# Reshaping a minibinder against ribonuclease P protein

A tyrosine on a target helix marks this binding site, surrounded by a phenylalanine, an alanine and a spread of arginines. The target is the ribonuclease P protein component from Desulfobulbaceae, and the binder is a helical protein of 80 residues. Structures and outcomes alike are computed, so every change in binding is a model's judgment of a predicted interface rather than a measurement.

Target sequence: MGRFAFAKAQRLRTNAEFARVYRLGRRLRGDNFALIVLPNGGEHSRLGISVQRKTGNAVRRNRIKRLVREAFRQNPSLLSTPSDLVCTVRPGIALDSLAALQAGMARLISG

Starting binder: SVEEKYRLFDEVFLSGILDREALEEMARIAKEEGEKRSGKQSRDLKRLAAELKDMIDNMSDYTKVEFYDVLHAIKTVLKQ

This is the structural model for those sequences.
Amino acid sequence: MGRFAFAKAQRLRTNAEFARVYRLGRRLRGDNFALIVLPNGGEHSRLGISVQRKTGNAVRRNRIKRLVREAFRQNPSLLSTPSDLVCTVRPGIALDSLAALQAGMARLISG
Amino acid sequence: SVEEKYRLFDEVFLSGILDREALEEMARIAKEEGEKRSGKQSRDLKRLAAELKDMIDNMSDYTKVEFYDVLHAIKTVLKQ
């Protein structure tokens, strides 16, 4: 039995995949991050992450990406319908804990 | 027309092509609309237009997805 990891099928990877979500999805915005949500008709949700360059150096941006992935992984029922989700993070974000990110995501989705 | 403005944004998402001249036009659209509107919509559009202009001036420093996000944010406010 291998380690549980965020599977490739649960990630958006290509520019075309991101562009499709931006074209067809609904934007749910917070103060320094947003979620774009597009139901995908599949069996599970997928996550793409974009952290703007000016948010911080590479170490900080990678930490934010890890926190967002973990928040999504720990809440597999975050969306009622399997969806492609883009999480975008902009400069000035104060959400730097797992709990804060999870609460922020849930609040945007419930609305 | 407003519908023509939305169509330009959607064409970028459909094609995936970040043409500099089209991006400059989208920044101009956001700025002009920001001057017509009031309150938060005006402030958001002006800020996003300035952000897009800076990204165009430093295009090699940003990913396509970063451009998609700023353009989508502009389109979202335009539709309000």
């Amino acid at each position: 039995m291998g380690r549980f990891a965020f599977a490739k099928a649960q990630r958006l990877r290509t520019n075309a995949e991101f562009a499709r979500v931006y074209r067809l999805g609904r934007r749910l915005r917070g103060d320094n991050f947003a979620l774009i949500v597009l139901p995908n008709g599949g069996e599970h949700s997928r996550l793409g992450i974009s952290v703007q360059r000016k948010t911080g150096n590479a170490v900080r941006r990678n930490r934010i990406k890890r926190l967002v992935r973990e928040a999504f992984r720990q809440n597999p029922s975050l969306l009622s319908t399997p969806s492609d989700l883009v999480c975008t993070v902009r400069p000035g974000i104060a959400l730097d804990s797992l709990a804060a990110l999870q609460a922020g995501m849930a609040r945007l989705i419930s609305g | 027309s407003v519908e023509e403005k939305y169509r330009l944004f959607d064409e970028v998402f459909l094609s995936g092509i970040l043409d500099r001249e089209a991006l400059e036009e989208m920044a101009r659209i956001a700025k002009e609309e920001g001057e017509k509107r009031s309150g938060k919509q005006s402030r958001d559009l002006k800020r996003l237009a300035a952000e897009l202009k800076d990204m165009i001036d430093n295009m090699s420093d940003y990913t396509k997805v970063e451009f998609y996000d700023v353009l989508h944010a502009i389109k979202t406010v335009l539709k309000q």

The binder's fourth helix lies against the tyrosine, target Tyr22, and reaches target Arg27 on a strand. Its first helix meets target Arg23, while its third approaches target Gln52 and Lys54. Each trial alters the template, meaning the best design so far, and is compared with it. All substitutions are in the binder.

## Trial 1: Tyr68His

Binder Tyr68, on the fourth helix, packs against target Asn15, Ala19 and Tyr22. With Tyr68His in place, the binder is predicted to bind far more loosely, and the template stays. The model cannot position the variant reliably. Histidine's smaller, more polar ring probably covers this stretch of target helix poorly.

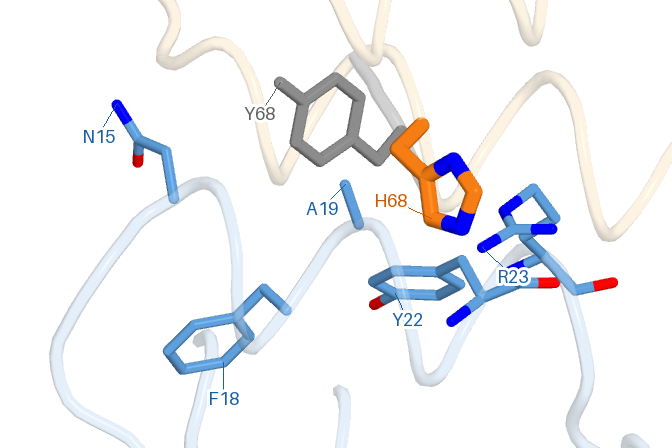
Tyr68His overlaid on the earlier pose, with the old side chain in gray, the new one in orange, and target Asn15, Phe18, Ala19, Tyr22 and Arg23 in blue. These views use one predicted model apiece and draw its polar contacts as dashes; the discussion ignores those that don't recur across predictions.

## Trial 2: Asp10Glu

Binder Asp10, on the first helix, only grazes target Arg23. The Asp10Glu variant is predicted to be a much worse binder than the template and is discarded. No dependable pose emerges. The substitution keeps the charge and adds just one methylene group, and the faint original contact does not explain so large a loss.

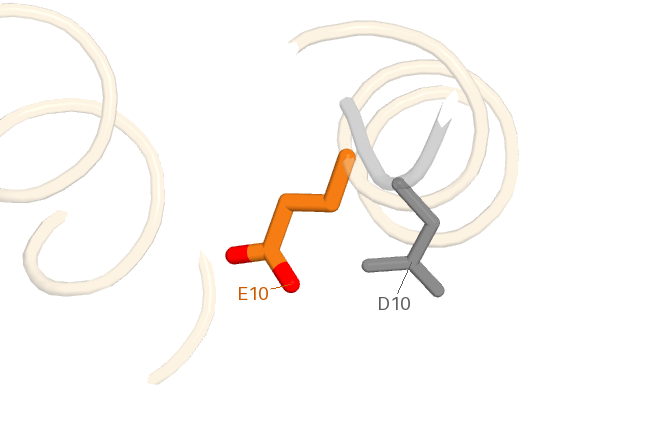
Asp10Glu, with no target residue near enough to be drawn.

## Trial 3: His72Glu

Binder His72, on the fourth helix, packs against target Tyr22 and Arg27, hydrogen bonding to the backbone of the former and to the latter. The model suggests that His72Glu leaves affinity far lower, so histidine stays. The variant's placement is uncertain. An acid beside arginine looks attractive, but a charged glutamate cannot donate a hydrogen bond, which may be what the backbone of Tyr22 requires.

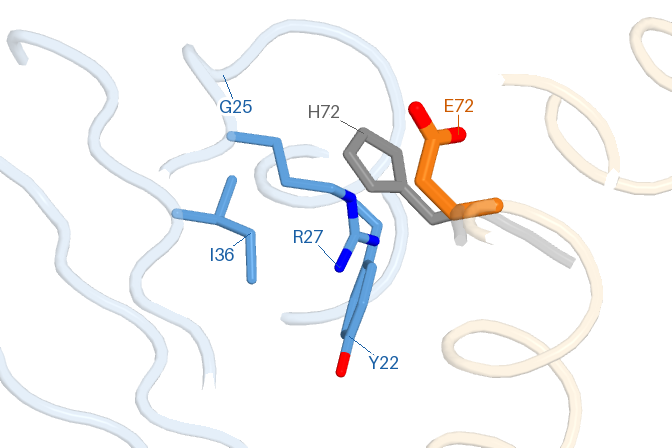
His72Glu beside target Tyr22, Gly25, Arg27 and Ile36.

## Trial 4: Gln80Trp

Binder Gln80, the C-terminal residue, brushes target Arg29. All told, the Gln80Trp variant is predicted to bind more strongly, and it becomes the template. The tryptophan makes no lasting contact with the target, although binder Asp10 now packs against target Arg23 and forms a salt bridge with it. Any benefit seems indirect, and the contacts do not show how it arises.

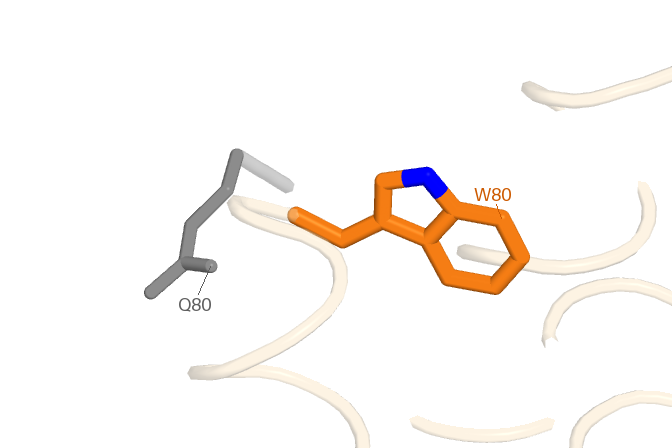
Gln80Trp with the old binder overlaid on the new pose, and no target residue within drawing range.

## Trial 5: Asp54Tyr and Lys64Ser

Binder Asp54, on the third helix, forms a salt bridge with target Lys54, while binder Lys64, on the fourth, packs against target Asn15. Once both substitutions are made, predicted binding is looser, and neither is kept. Tyr54 finds no steady partner, and the short Ser64 hardly reaches Asn15. The lost charge pair, the thinner packing or both could be responsible.

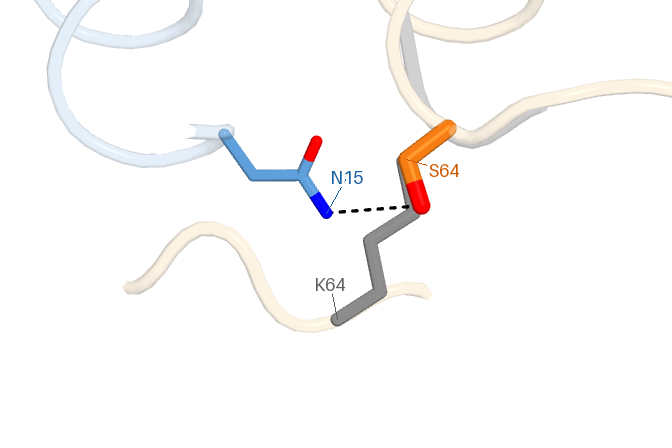
Lys64Ser beside target Asn15.

## Trial 6: Lys75Leu

Binder Lys75, on the fourth helix, lightly touches target Tyr22 and Arg23. Against this target, Lys75Leu is expected to be a worse binder than the template, so lysine remains. Leucine makes no persistent contact. Elsewhere, binder Asp61 loses its backbone hydrogen bond with target Arg53, and binder His72 no longer packs on target Ile36. These losses suggest that a peripheral substitution can shift how the binder sits.

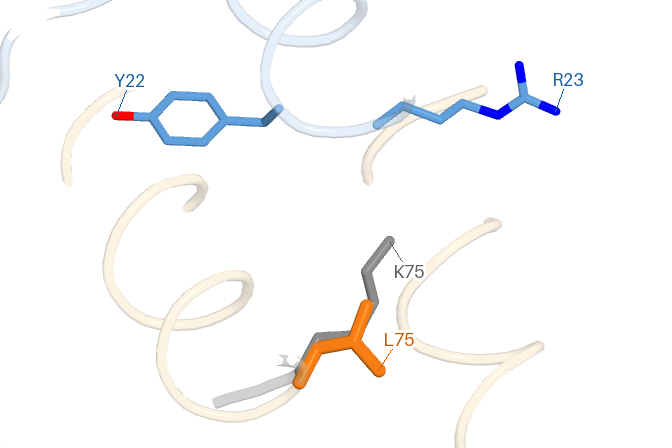
Lys75Leu beside target Tyr22 and Arg23.

## Trial 7: Arg47Lys

Binder Arg47, on the third helix, lies near the like charge of target Arg29. The model suggests that Arg47Lys leaves affinity about where it was, and the template is unchanged. Lysine has no regular contact with the target. It keeps the positive charge, so the electrostatic balance may change little.

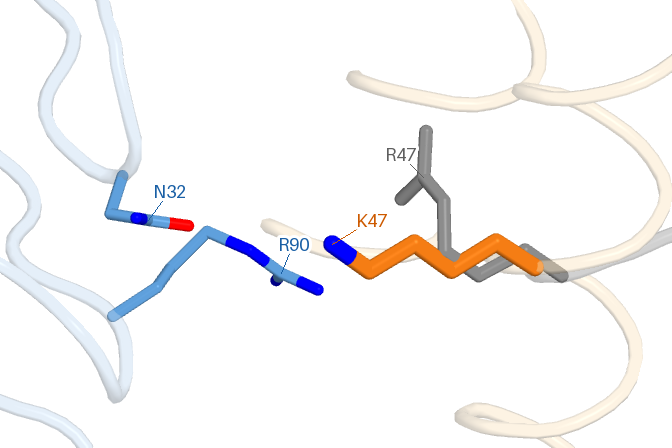
Arg47Lys with target Asn32 and Arg90.

## Trial 8: Glu66Gln

Binder Glu66, on the fourth helix, hydrogen bonds to the backbone of target Arg53. Overall, the Glu66Gln variant is predicted to bind more weakly and is set aside. Glutamine bonds to the backbone of target Val51 instead. The two side chains are similar in size, but a charged carboxylate is the stronger acceptor and probably suits a backbone NH in this basic region better.

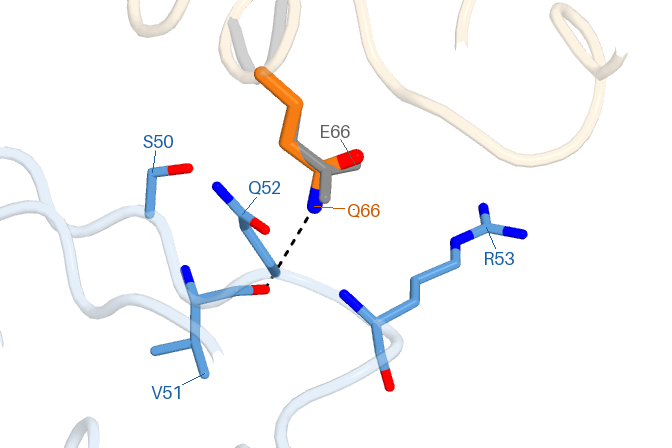
Glu66Gln beside target Ser50, Val51, Gln52 and Arg53.

## Trial 9: Phe13Tyr and Tyr68Ser

Binder Phe13, on the first helix, packs against target Tyr22 and Arg23, while binder Tyr68 covers target Asn15, Ala19 and Tyr22. With this pair installed, the binder is predicted to hold far more loosely, and both substitutions are dropped. The model settles on no trustworthy arrangement. Losing the large ring at 68 is a plausible cause, given Tyr68His, but the added hydroxyl at 13 may also contribute.

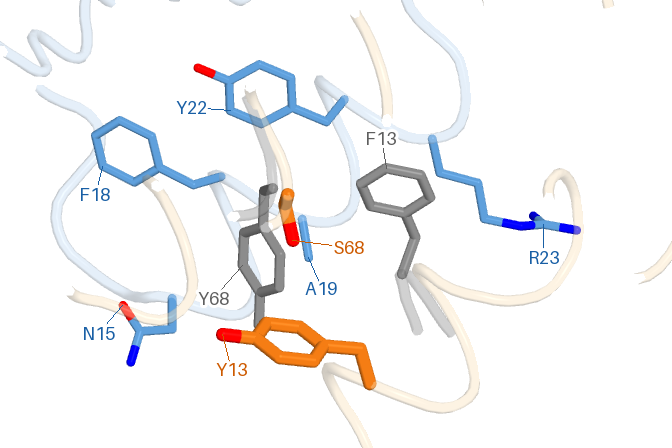
Phe13Tyr and Tyr68Ser overlaid on the earlier pose, with target Asn15, Phe18, Ala19, Tyr22 and Arg23.

## Trial 10: Val65Ser

Binder Val65, on the fourth helix, rests against target Phe18 and Tyr22. The Val65Ser variant is computed to be a far poorer binder than the template, so valine stays. Its position on the target cannot be resolved. Serine likely offers too little nonpolar surface to these aromatic rings, and its hydroxyl may lack a partner there.

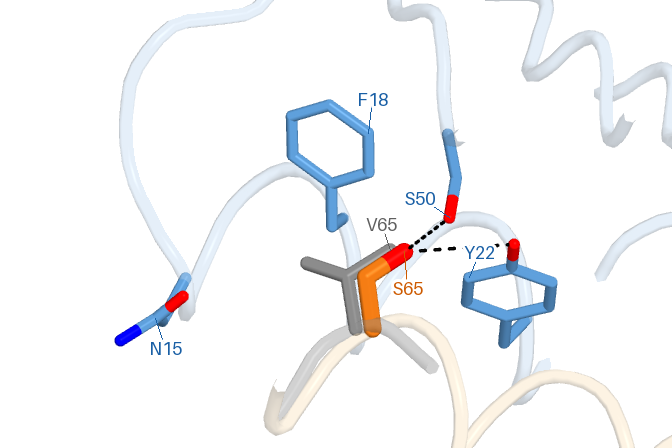
Val65Ser with target Asn15, Phe18, Tyr22 and Ser50.

## Trial 11: Phe13Val

This trial changes binder Phe13 alone, where it packs on target Tyr22 and Arg23. The model suggests that Phe13Val leaves affinity lower than before, and it is not carried forward. Valine makes no steady target contact. Binder Asp10 also stops packing on target Arg23, and binder Asp61 loses its backbone hydrogen bond with target Arg53. Valine is hydrophobic but apparently too short to span the gap.

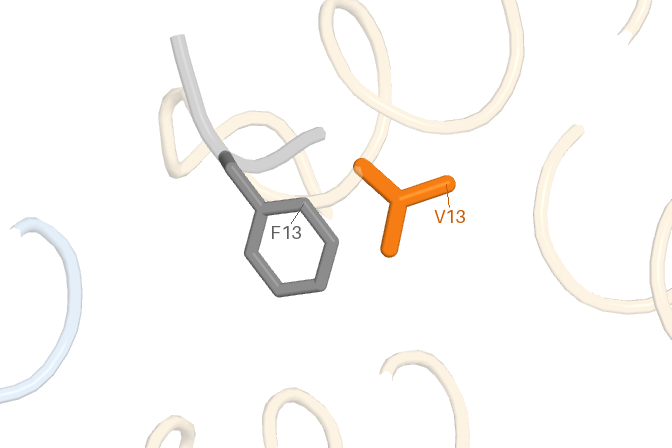
Phe13Val with the old binder overlaid on the new pose, and no target residue close enough to appear.

## Trial 12: Ala73Asp

Binder Ala73, on the fourth helix, just reaches target Arg27. All told, the Ala73Asp variant is predicted to bind more strongly, and it becomes the template, keeping Trp80. Aspartate forms salt bridges with target Arg27, Arg29 and Arg90 and packs against Arg27 and Arg90. Binder Asp69 also gains a backbone hydrogen bond with target Arg90. The likely reason is charge complementarity, since a carboxylate now faces an arginine cluster that alanine could hardly engage.

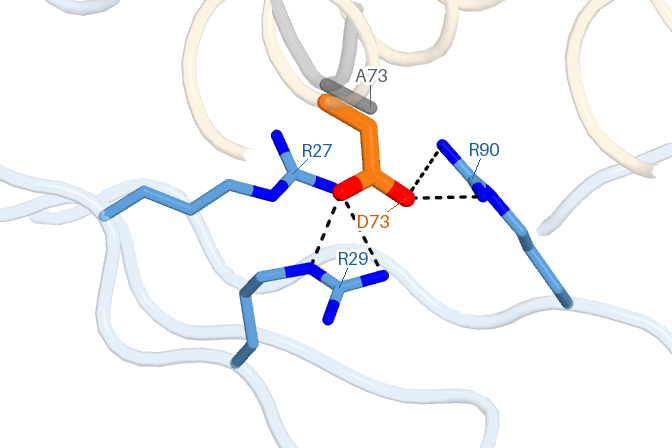
Ala73Asp with target Arg27, Arg29 and Arg90.

## Trial 13: Trp80Gln

Binder Trp80 has no steady target contact, and this substitution restores the starting residue. With glutamine back, the binder is predicted to bind about as before, so the template keeps tryptophan. Glutamine makes no lasting contact either. The earlier advantage of tryptophan does not show alongside Asp73, which argues against treating it as an anchor.

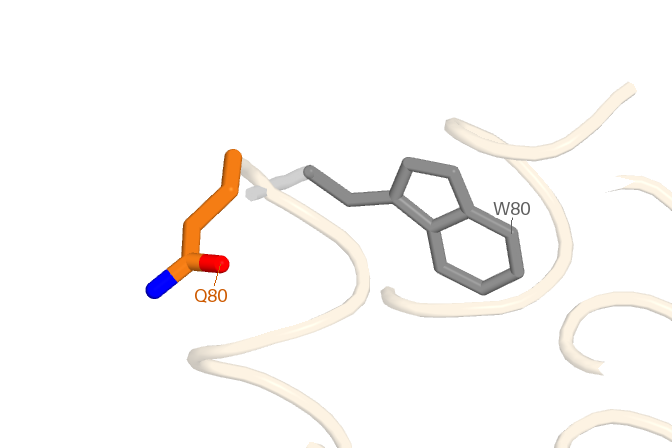
Trp80Gln with the old binder overlaid on the new pose, and no target residue near enough to show.

## Trial 14: Glu66Val

Binder Glu66 now packs on target Gln52 as well as bonding to the backbone of target Arg53. The Glu66Val variant is predicted to be a much worse binder than the template and is rejected. The model finds no convincing pose. Valine lacks both the reach and the polar tip, so its larger penalty compared with glutamine fits a need for a long hydrogen bond acceptor.

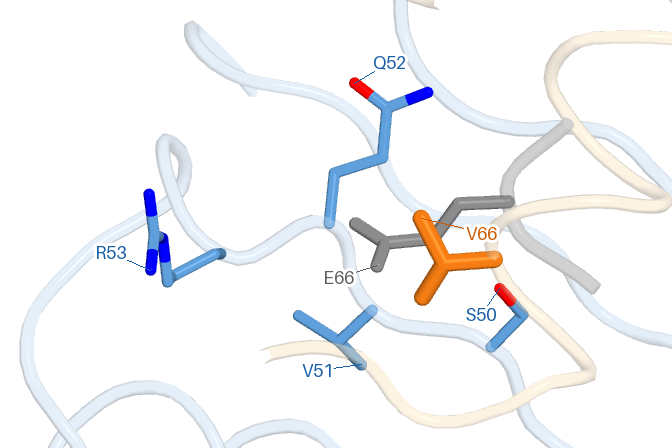
Glu66Val beside target Ser50, Val51, Gln52 and Arg53.

## Trial 15: Asp69Glu and Lys75Tyr

Binder Asp69, on the fourth helix, packs against and hydrogen bonds to target Tyr22 and Thr88. It also makes salt bridges and backbone hydrogen bonds with target Arg27 and Arg90, whereas binder Lys75 only skims target Arg23. The model suggests that the two substitutions leave affinity far lower, and neither is retained. No reliable complex results. A longer acid could misalign the network at 69, but Lys75Leu shows that 75 is sensitive too, so the cause remains open.

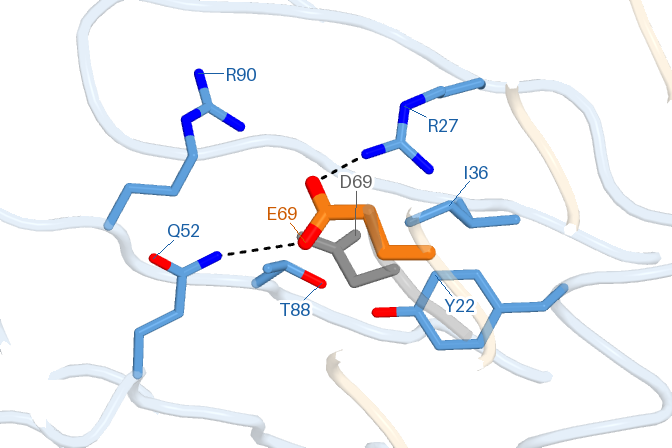
Asp69Glu with target Tyr22, Arg27, Ile36, Gln52, Thr88 and Arg90.

## Trial 16: Arg47Phe and Tyr68His

Binder Arg47 sits near the positive charges of target Arg29 and Arg90, and binder Tyr68 still packs on target Asn15, Ala19 and Tyr22. Taken together, these substitutions are predicted to weaken binding greatly, and the template stands. The variant has no well-defined pose. Tyr68His alone had a similar effect earlier and could account for this, so little can be concluded about phenylalanine at 47.

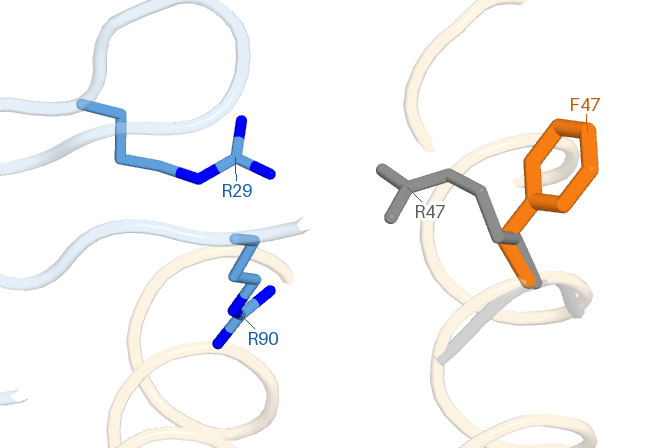
Arg47Phe overlaid on the earlier pose, with target Arg29 and Arg90.

## Trial 17: Phe13Met and His72Asn

Binder Phe13 packs on target Tyr22 and Arg23. Binder His72 packs on target Tyr22, Arg27 and Ile36 and hydrogen bonds to Arg27 and the Tyr22 backbone. Once both are replaced, the binder is predicted to bind more tightly, and this variant becomes the template.

Met13 keeps phenylalanine's contacts and adds target Ala19, while Asn72 keeps histidine's except for Ile36. Binder Phe9 now packs on target Arg23 and binder Tyr62 hydrogen bonds to target Lys54, although binder Asp69 loses its backbone bond with target Arg90. Flexible methionine may follow the surface more closely, and asparagine can both donate and accept hydrogen bonds. Neither is tested alone, so the gain belongs to the pair.

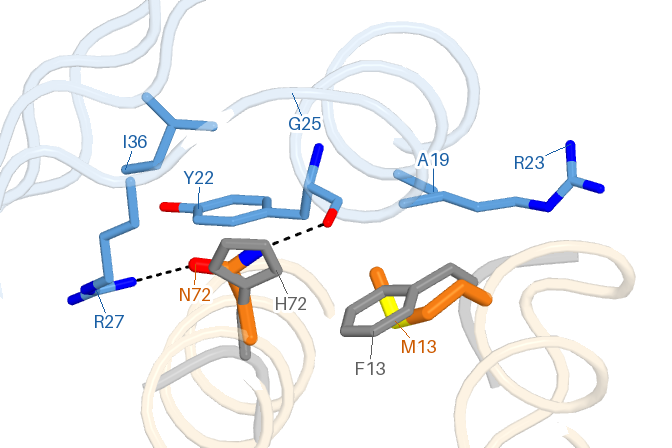
His72Asn and Phe13Met with target Ala19, Tyr22, Arg23, Gly25, Arg27 and Ile36.

## The resulting design

The best design overall carries Phe13Met, His72Asn, Ala73Asp and Gln80Trp. It is predicted to bind far better than the starting binder, with a confidently modelled interface.

Final binder: SVEEKYRLFDEVMLSGILDREALEEMARIAKEEGEKRSGKQSRDLKRLAAELKDMIDNMSDYTKVEFYDVLNDIKTVLKW

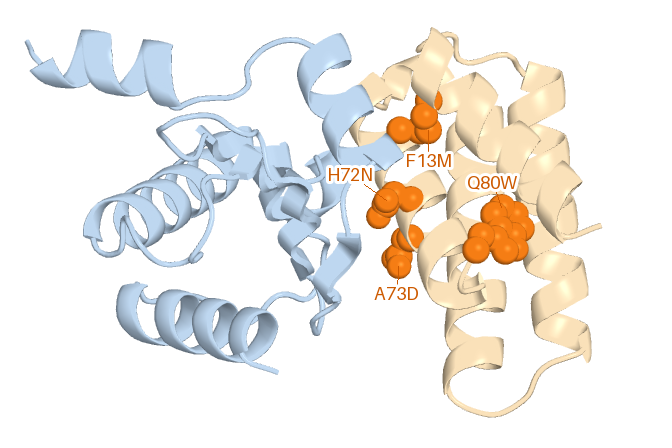
The whole final complex, with the target in pale blue, the binder in pale orange and the side chains that differ from the start as orange spheres.

## What the target wants

The predictions favor nonpolar cover for the target helix bearing Phe18, Ala19 and Tyr22. On the binder, that means valine at 65, a large aromatic residue such as tyrosine at 68, and a hydrophobic side chain with reach at 13, such as methionine or phenylalanine. At 72, they favor histidine or asparagine, which can donate and accept hydrogen bonds beside target Tyr22 and Arg27.

Around this patch, they favor well-placed acids. Binder Asp69 and Asp73 face the target's arginine cluster, Glu66 meets the backbone of target Arg53, and Asp10 and Asp54 pair with target Arg23 and Lys54, respectively. Binder position 47 tolerates lysine, and 80 tolerates glutamine once Asp73 is present.

The predictions argue against small or more polar replacements at 65 and 68, valine at 13, leucine at 75, and removing the acid at 66. Negative charge is not enough by itself, since glutamate fares poorly at both 10 and 72. In these models, an acid helps where its length and hydrogen bonding also suit the site.